A phenylalanine in a loop is the most distinctive residue of this site, offering a binder both an aromatic ring to cover and a backbone to hydrogen bond with. It belongs to the target, a bacterial SRPBCC domain-containing protein.

Target sequence: MRQAEHTIPSETISLARWYRGVAVGAVWDDWTTAEGFSARWGPSGFEVSVSSSDFRAGGGLWYVMTAIAPDQIRFMERAGLDRATSVDVRIGEFLHGHRLTLVQSASFIPDVDPYDVTTTVEFGSTSGAVPGARIRVNLETMHDEDWTDRAVAGWRGQLRRLSRYLQSTRA

Starting 63-residue minibinder: MTKEEKIKEILEIAAKLLTKKYMKSPSSQSALALMGGTFDTVMKEIIKAYKEIEKIVKEEFKK

Structure prediction before any mutation:
């Protein structure tokens, strides 16, 4: 038997948020403009600055996230980690107003061979008496339950930050 | 070696060991950061554990 291409079988987990009275275009712009991305993206205690962006299929986004909270800065120093981290995000599928796909390599985990993880974000309008927008994040599971739980928890946090951002821009 | 210097040395070791649990090396930082929301969760876990260790270490040096 020839060595098979090494791909971890995965399932998908879907996370969804509904935004009552929000146009889908506003949610899409939050994800696909430098300003929107910078305002909502990033871990707690970090500031995000987009250096360049190319929002299209096969395009990408380059940003720097910088620790700004004192506790975060102190920890980075003690651990020997850089306070500022450059990130190069690659865009797979990009269907304007509807879907974008991020392909990420999980290459950092101790004692785990690298593998790809795909996240697809879908945007849609809702119908009804009060029209709204829905975002659905479809995450591929990671190689074990603990890492999958971390990814899910992280994306839930990102979606909560989006909710706060959309509220602030409507006020 | 002063009390403060001993505490700092212990906490530097703790911070590095906690980080190593989640990352192959410091140079893996950008790869983990690419995983966006996962980075946030990992950093919260590490810093929570670090602060618990910091509290214990500082209490021990008060005696």
């Amino acid at each position: 038997m020839r060595q098979a291409e090494h791909t971890i079988p995965s399932e998908t987990i879907s996370l969804a948020r509904w935004y009552r009275g929000v146009a889908v275009g506003a949610v899409w712009d939050d994800w696909t403009t430098a300003e929107g991305f910078s305002a909502r993206w990033g871990p707690s205690g970090f500031e995000v600055s987009v250096s360049s962006s190319d929002f299209r299929a096969g395009g990408g986004l380059w940003y720097v996230m910088t620790a700004i909270a004192p506790d975060q800065i102190r920890f980075m120093e003690r651990a020997g980690l850089d306070r500022a981290t450059s990130v190069d995000v690659r865009i797979g599928e990009f269907l304007h107003g509807h879907r974008l796909t991020l392909v990420q390599s999980a290459s950092f985990i101790p004692d785990v061979d690298p593998y790809d993880v795909t996240t697809t974000v879908e945007f849609g309008s809702t119908s009804g008496a009060v029209p709204g927008a829905r975002i659905r994040v479809n995450l591929e599971t990671m190689h074990d339950e603990d890492w999958t739980d971390r990814a899910v928890a992280g994306w839930r946090g990102q979606l909560r930050r989006l909710s706060r951002y959309l509220q602030s821009t409507r006020a | 070696m002063t009390k403060e210097e001993k505490i700092k040395e212990i906490l530097e070791i703790a911070a590095k060991l906690l980080t190593k649990k989640y990352m192959k090396s410091p140079s893996s930082q950008s790869a983990l950061a690419l995983m966006g929301g996962t980075f946030d969760t990992v950093m919260k876990e590490i810093i929570k554990a670090y602060k618990e260790i910091e509290k214990i270490v500082k209490e021990e040096f008060k005696k």

That residue is target F108, which meets the binder's helix 2 and the loops flanking it. Binder helix 1 lies against target F75, R78 and A79, while helix 3 runs from target W147 and R150 across to D71. All structures and effects here come from a structure prediction model and its scoring of the interface, with no experimental confirmation. Each trial is compared with the best design so far, called the reference.

Trial 1, K24R with I47P, ranks lower than the starting design. The loop arginine keeps the backbone pairing with target F108 and adds hydrogen bonds to the I109 and V112 backbones. Proline loses the contact with target Q72 and probably strains helix 3, though the two effects cannot be separated.

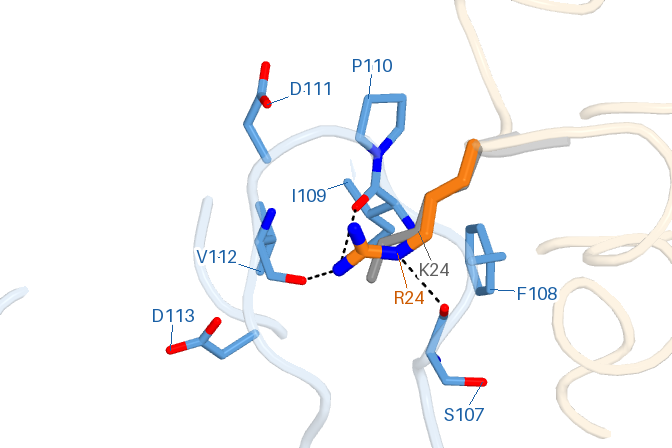
K24R beside target S107, F108, I109 and V112, with the old side chain gray, the new one orange and target residues blue. The close-ups each come from a single predicted structure, whose polar contacts are dashed; the discussion ignores those that don't recur across predictions.

Trial 2 combines T41Y and Y50F in helix 3 and is predicted to be damaging. Binder T41 hydrogen bonds to the backbone of target R150 and G154, and Y50 to target R78. Both replacements stay in contact but drop those bonds, suggesting that the original hydroxyls do useful work.

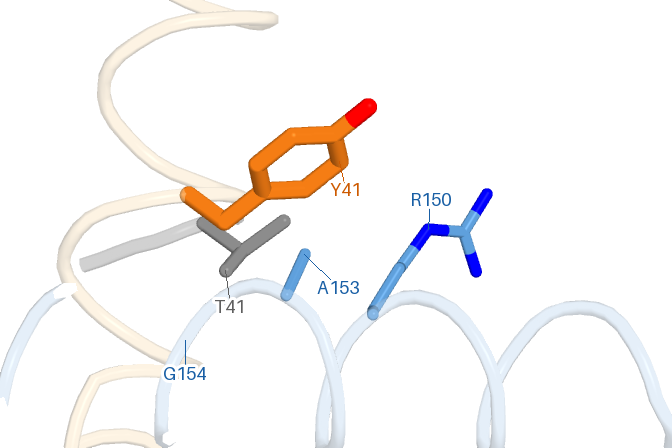
T41Y with target R150, A153 and G154.

In trial 3, A15L with P26T is predicted to be tolerated, leaving the reference unchanged. Leucine in helix 1 keeps target R78 and A79 but loses F75. Binder P26 only grazes target G80 and L81, so threonine's lack of a steady contact may cost little.

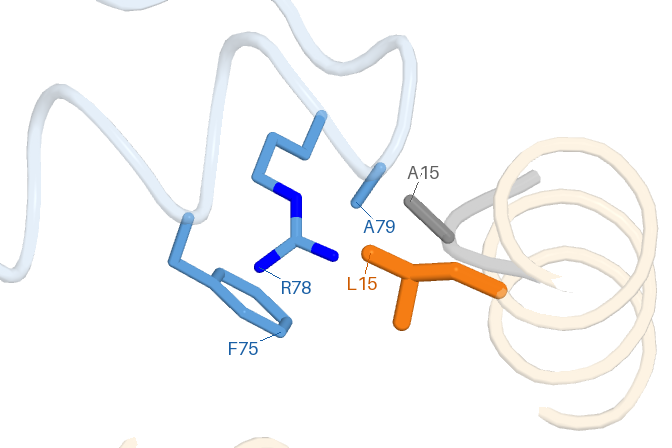
A15L with target F75, R78 and A79.

Trial 4 makes T38V and M43F in helix 3, and ranks higher. Where threonine touches target W147, the similarly shaped but nonpolar valine also reaches F108 and A151. Phenylalanine keeps methionine's contact with target F75 and adds L81. Either swap could help by covering more hydrophobic surface, and both enter the reference.

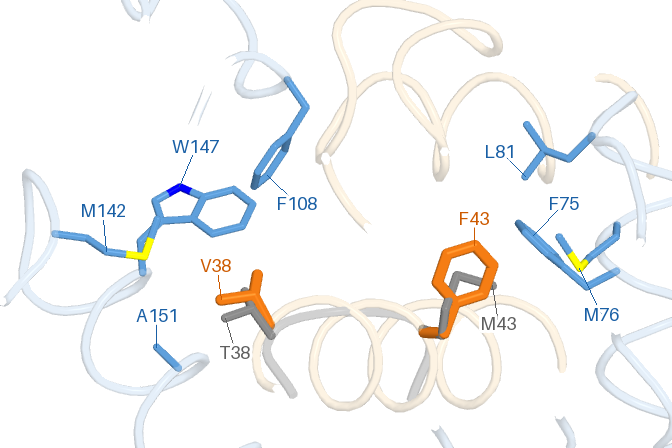
T38V and M43F among target F75, L81, F108, W147 and A151.

Trial 5, Y22E with G37Q, is far inferior by the score. The model cannot place this binder reliably, so only the old contacts offer clues. Binder Y22 in helix 1 rests against target W147 and R150, and G37 in helix 3 sits close to target G154 and W155. Losing the ring, crowding the glycine's space, or both could be responsible.

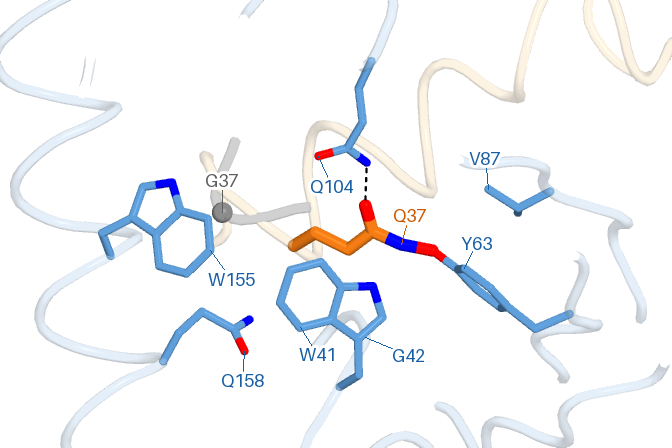
G37Q with target W41, Y63, W155 and Q158.

With K8R and E54Q, trial 6 ranks lower. Arginine in helix 1 puts its positive charge close to target R78, which the lysine only brushes. Neutral glutamine in helix 3 gives up a salt bridge to target R74. Both changes plausibly worsen the charge match with this basic stretch.

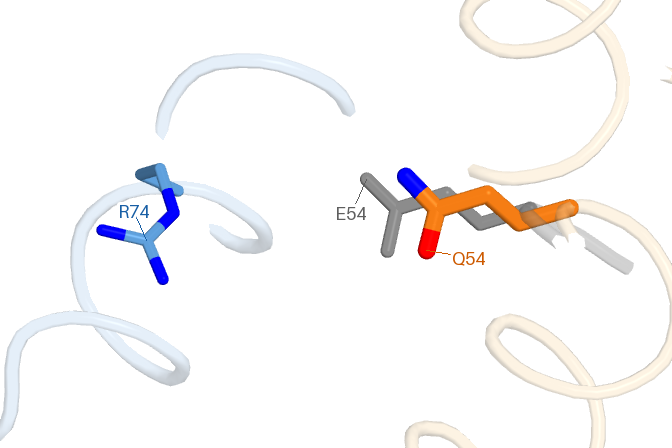
E54Q with target R74.

Trial 7 pairs P26K with E45Y and is predicted to be severely damaging. Lysine in helix 2 keeps proline's contact with target L81, adding a salt bridge to D82 and a hydrogen bond to the G80 backbone. Tyrosine in helix 3 loses the salt bridge to target R150 and finds no steady partner. That loss, or the loss of proline's rigidity, may outweigh the gains.

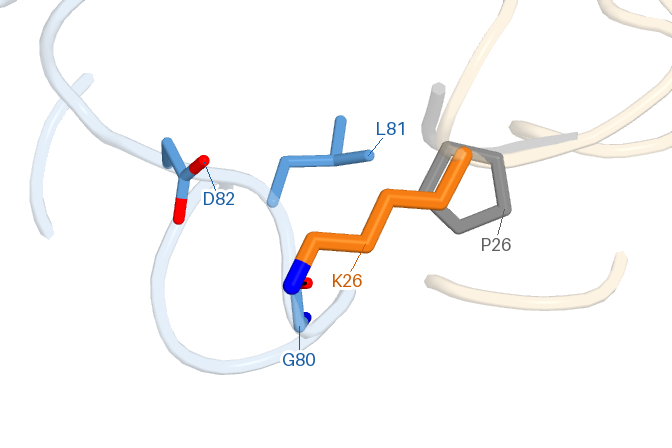
P26K with target G80, L81 and D82.

Trial 8, K16E with D40E, ranks about level and is not carried forward. Binder position 16 lets go of target A79. At position 40, glutamate loses a hydrogen bond to the target S44 backbone but keeps P43 and the R161 salt bridge, so either acid appears to serve.

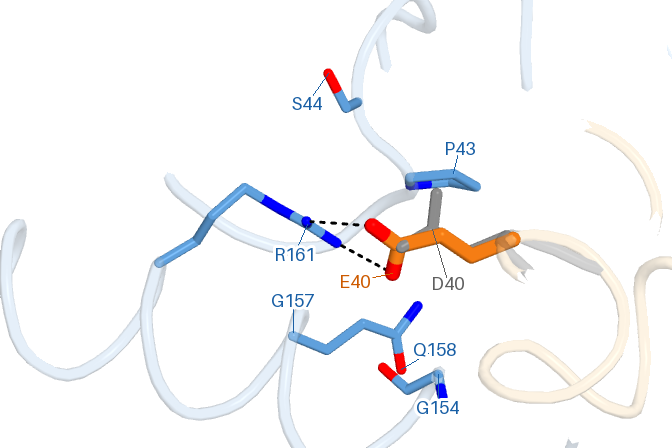
D40E with target P43, S44 and R161.

Y22V and E45M make trial 9 inferior by the score. Valine only skims target W147, whereas tyrosine lies against both W147 and R150. Methionine cannot replace glutamate's salt bridge to target R150. Binder positions 22 and 45 have each now featured in two setbacks, which suggests they matter without isolating either.

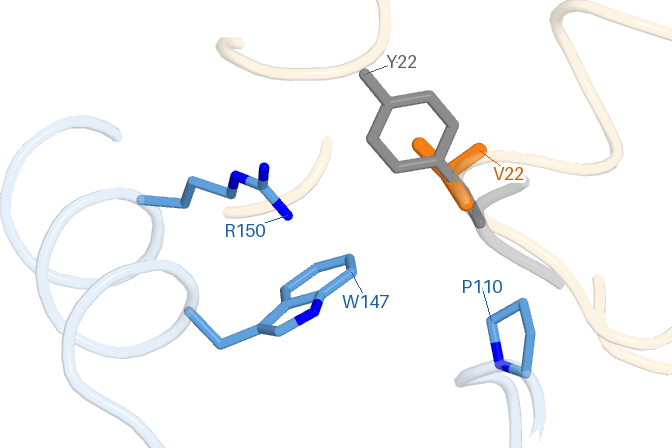
Y22V with target P110, W147 and R150.

Trial 10 brings S30K and I47L, a pair predicted to be advantageous. In helix 2, lysine lies against target S86 where serine hydrogen bonds to its backbone. In helix 3, leucine keeps target F75 and trades Q72 for D71. These modest shifts do not clearly explain the gain. Both swaps join the reference.

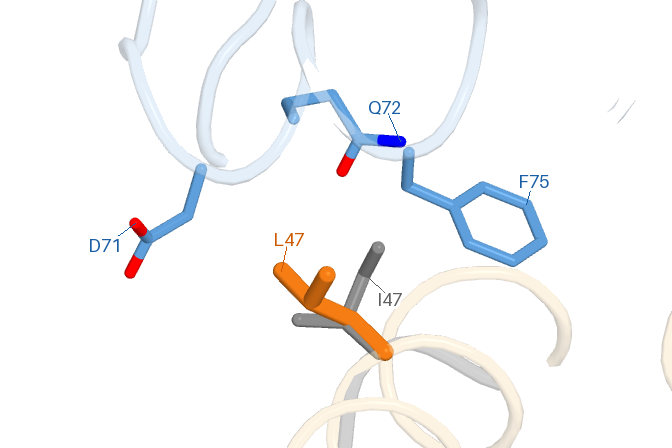
I47L with target D71, Q72 and F75.

Trial 11, A15S with A33L, ranks far lower. Serine keeps alanine's partners, while leucine in helix 2 extends from target T85 to M65 and V87. Meanwhile binder V38 loses target F108, and binder E54 its salt bridge to target R74. The bulkier leucine may wedge the binder out of position, though a polar serine could also suit its surroundings poorly.

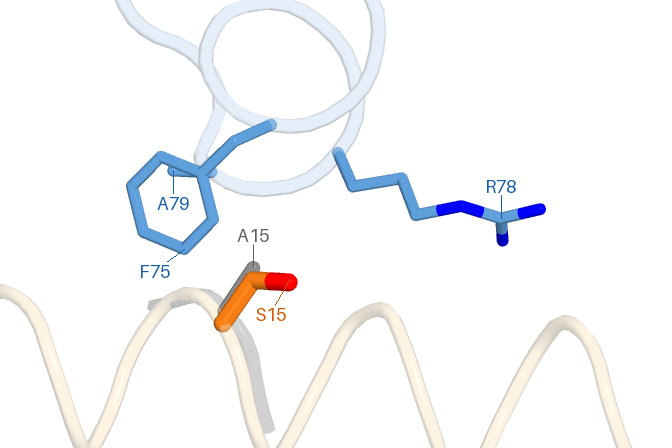
A15S with target F75, R78 and A79.

In trial 12, K20E with P26G is predicted to be damaging. Neither position has much target contact before or after, yet binder S28 and V38 both lose target F108. An indirect effect is plausible, such as flexible glycine loosening the start of helix 2, where threonine is tolerated in trial 3.

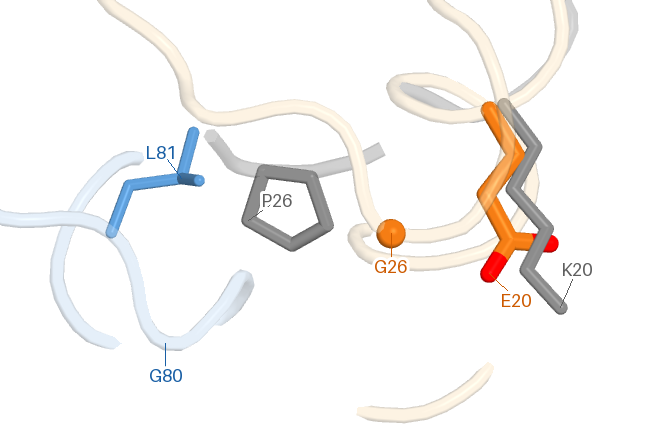
K20E and P26G with target G80 and L81.

Trial 13 makes Q29I and L34A in helix 2 and is superior by the score. Isoleucine gives up hydrogen bonds to target D82 and T85. Alanine loses target V87 and V89 but keeps the backbone hydrogen bond to Q104. Neighbouring binder A33 gains a backbone hydrogen bond to target Y63 and a contact with M65, so the helix may seat better despite the direct losses. The reference takes both swaps.

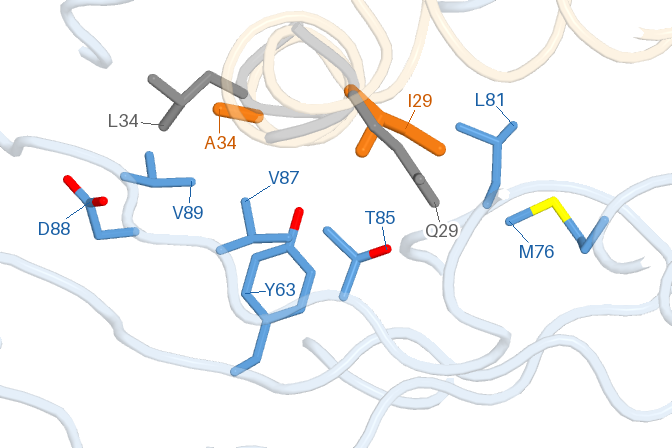
L34A and Q29I among target Y63, L81, T85, V87 and V89.

Trial 14, A15T with M35F, is predicted to be strongly damaging. Threonine keeps target F75, R78 and A79. The phenylalanine, in the loop after helix 2, retains most of methionine's pocket, gaining target S105 and losing M142. Farther off, binder F43 loses target F46 and M76, hinting at a wider shift, but the local contacts do not explain so large a drop.

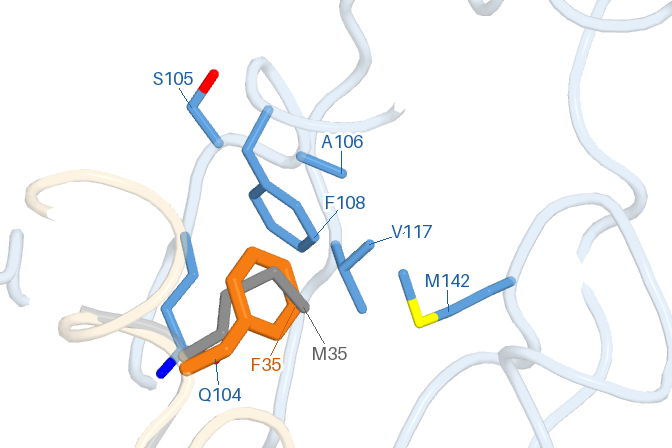
M35F with target Q104, S105, F108, V117 and M142.

L32Y and F43Y leave trial 15 far inferior by the score. Binder position 32 leaves target F108 for M76, position 43 loses target Q72 and F75, and binder A33 loses its bond to target Y63. One or both tyrosines are probably too large or too polar for these hydrophobic spots.

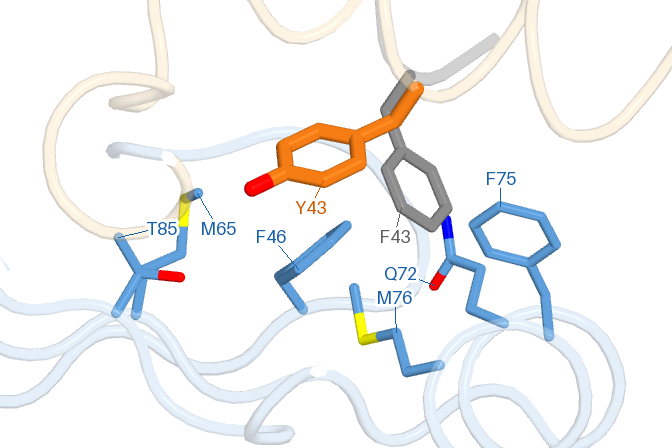
F43Y with target F46, Q72, F75 and M76.

Trial 16 combines K24P with A33L and ranks much lower. Proline, which has no backbone NH, loses the pairing with target F108 and touches P110 instead. Leucine abandons target Y63, M65 and V87 for P43, F46 and M76. A33L has now been part of two large drops, consistent with limited room there, although the broken backbone pairing is also a strong suspect.

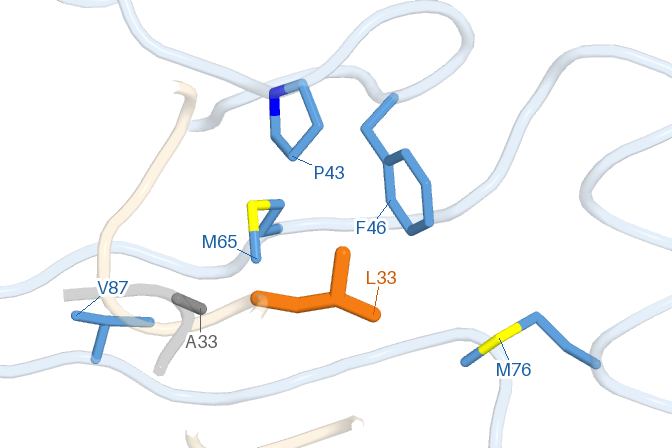
A33L with target P43, F46, M65, M76 and V87.

Trial 17, M35F with L47M, is predicted to be tolerated, and the reference stands. This time phenylalanine keeps the whole pocket, including target M142, and adds S105. Methionine at 47 holds target D71 and exchanges Q72 for F75. Unless L47M compensates, this points to A15T as the problem in trial 14. Since A15L is tolerated, polarity or poorer helix formation is a likelier cause than size.

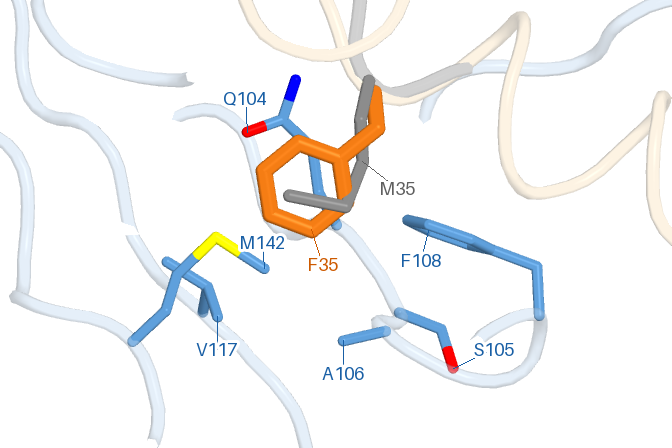
M35F with target S105, A106, F108, V117 and M142.

In trial 18, E12K with I29F ranks about the same, and neither swap is kept. Binder position 12 touches target R78 with either charge. Phenylalanine settles against target M76, L81 and T85, which isoleucine only grazes, but binder A33 loses target Y63 and V87, so the changes may cancel.

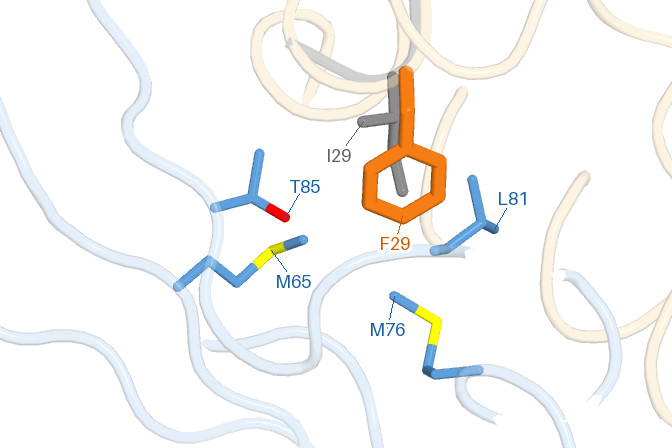
I29F with target M76, L81 and T85.

Trial 19, L32N with K51E, is predicted to be highly damaging. Asparagine leaves target F108 for S105 and a hydrogen bond to the D88 backbone. In helix 3, glutamate turns a salt bridge with target D71 into a meeting of like charges. Lost hydrophobic cover and charge repulsion could both contribute.

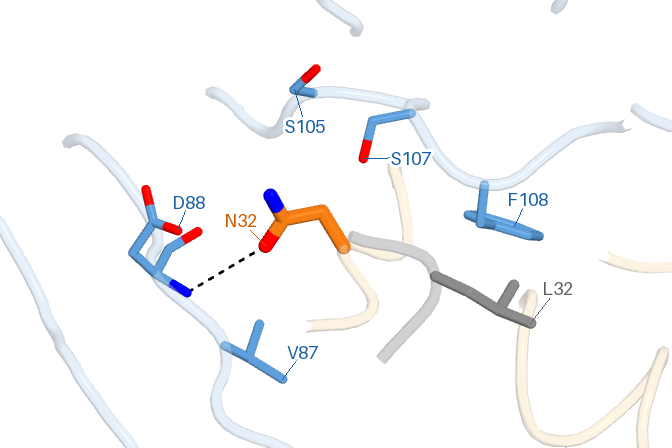
L32N with target D88, S105 and F108.

The best design overall is the reference from trial 13, carrying Q29I, S30K, L34A, T38V, M43F and I47L. It ranks far higher than the start, and its interface is predicted with confidence.

Final sequence: MTKEEKIKEILEIAAKLLTKKYMKSPSSIKALAAMGGVFDTVFKEILKAYKEIEKIVKEEFKK

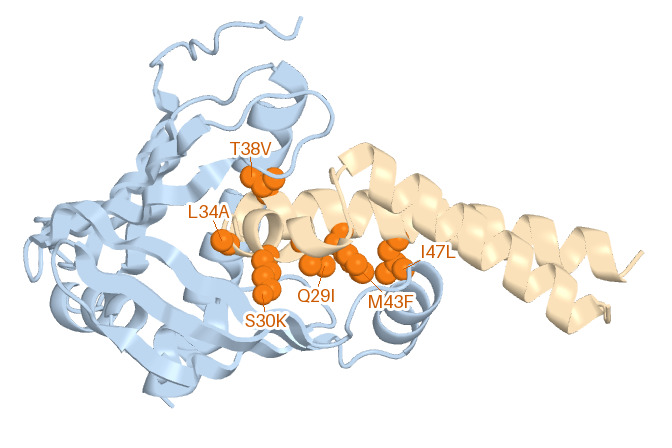
The final complex, with the target pale blue, the binder pale orange and side chains that differ from the start as orange spheres.

Because the swaps come in pairs, preferences at single positions remain inferences. The predictions favor a binder that holds target F108 through the backbone of position 24 and surrounds its ring with nonpolar side chains: leucine at 32 and methionine, or possibly phenylalanine, at 35. They favor alanines at binder 33 and 34, whose backbones bond to target Y63 and Q104, and a hydrophobic face on helix 3, with V38 against target W147, F39 and F43 against target F46, and leucine at 47.

Around that core, the predictions favor keeping binder Y22 against target W147, the hydroxyls of binder T41 and Y50, and matched charges: acids at 40, 45 and 54 for target R161, R150 and R74, and lysine at 51 for target D71. Binder positions 12 and 16 appear more forgiving. The predictions argue against proline at 24 or 47, added bulk at 33 or 37, more polar side chains at 15, 32 or 43, and an acid facing target D71. Extra contacts alone are a poor guide, since several designs that gain them still rank lower.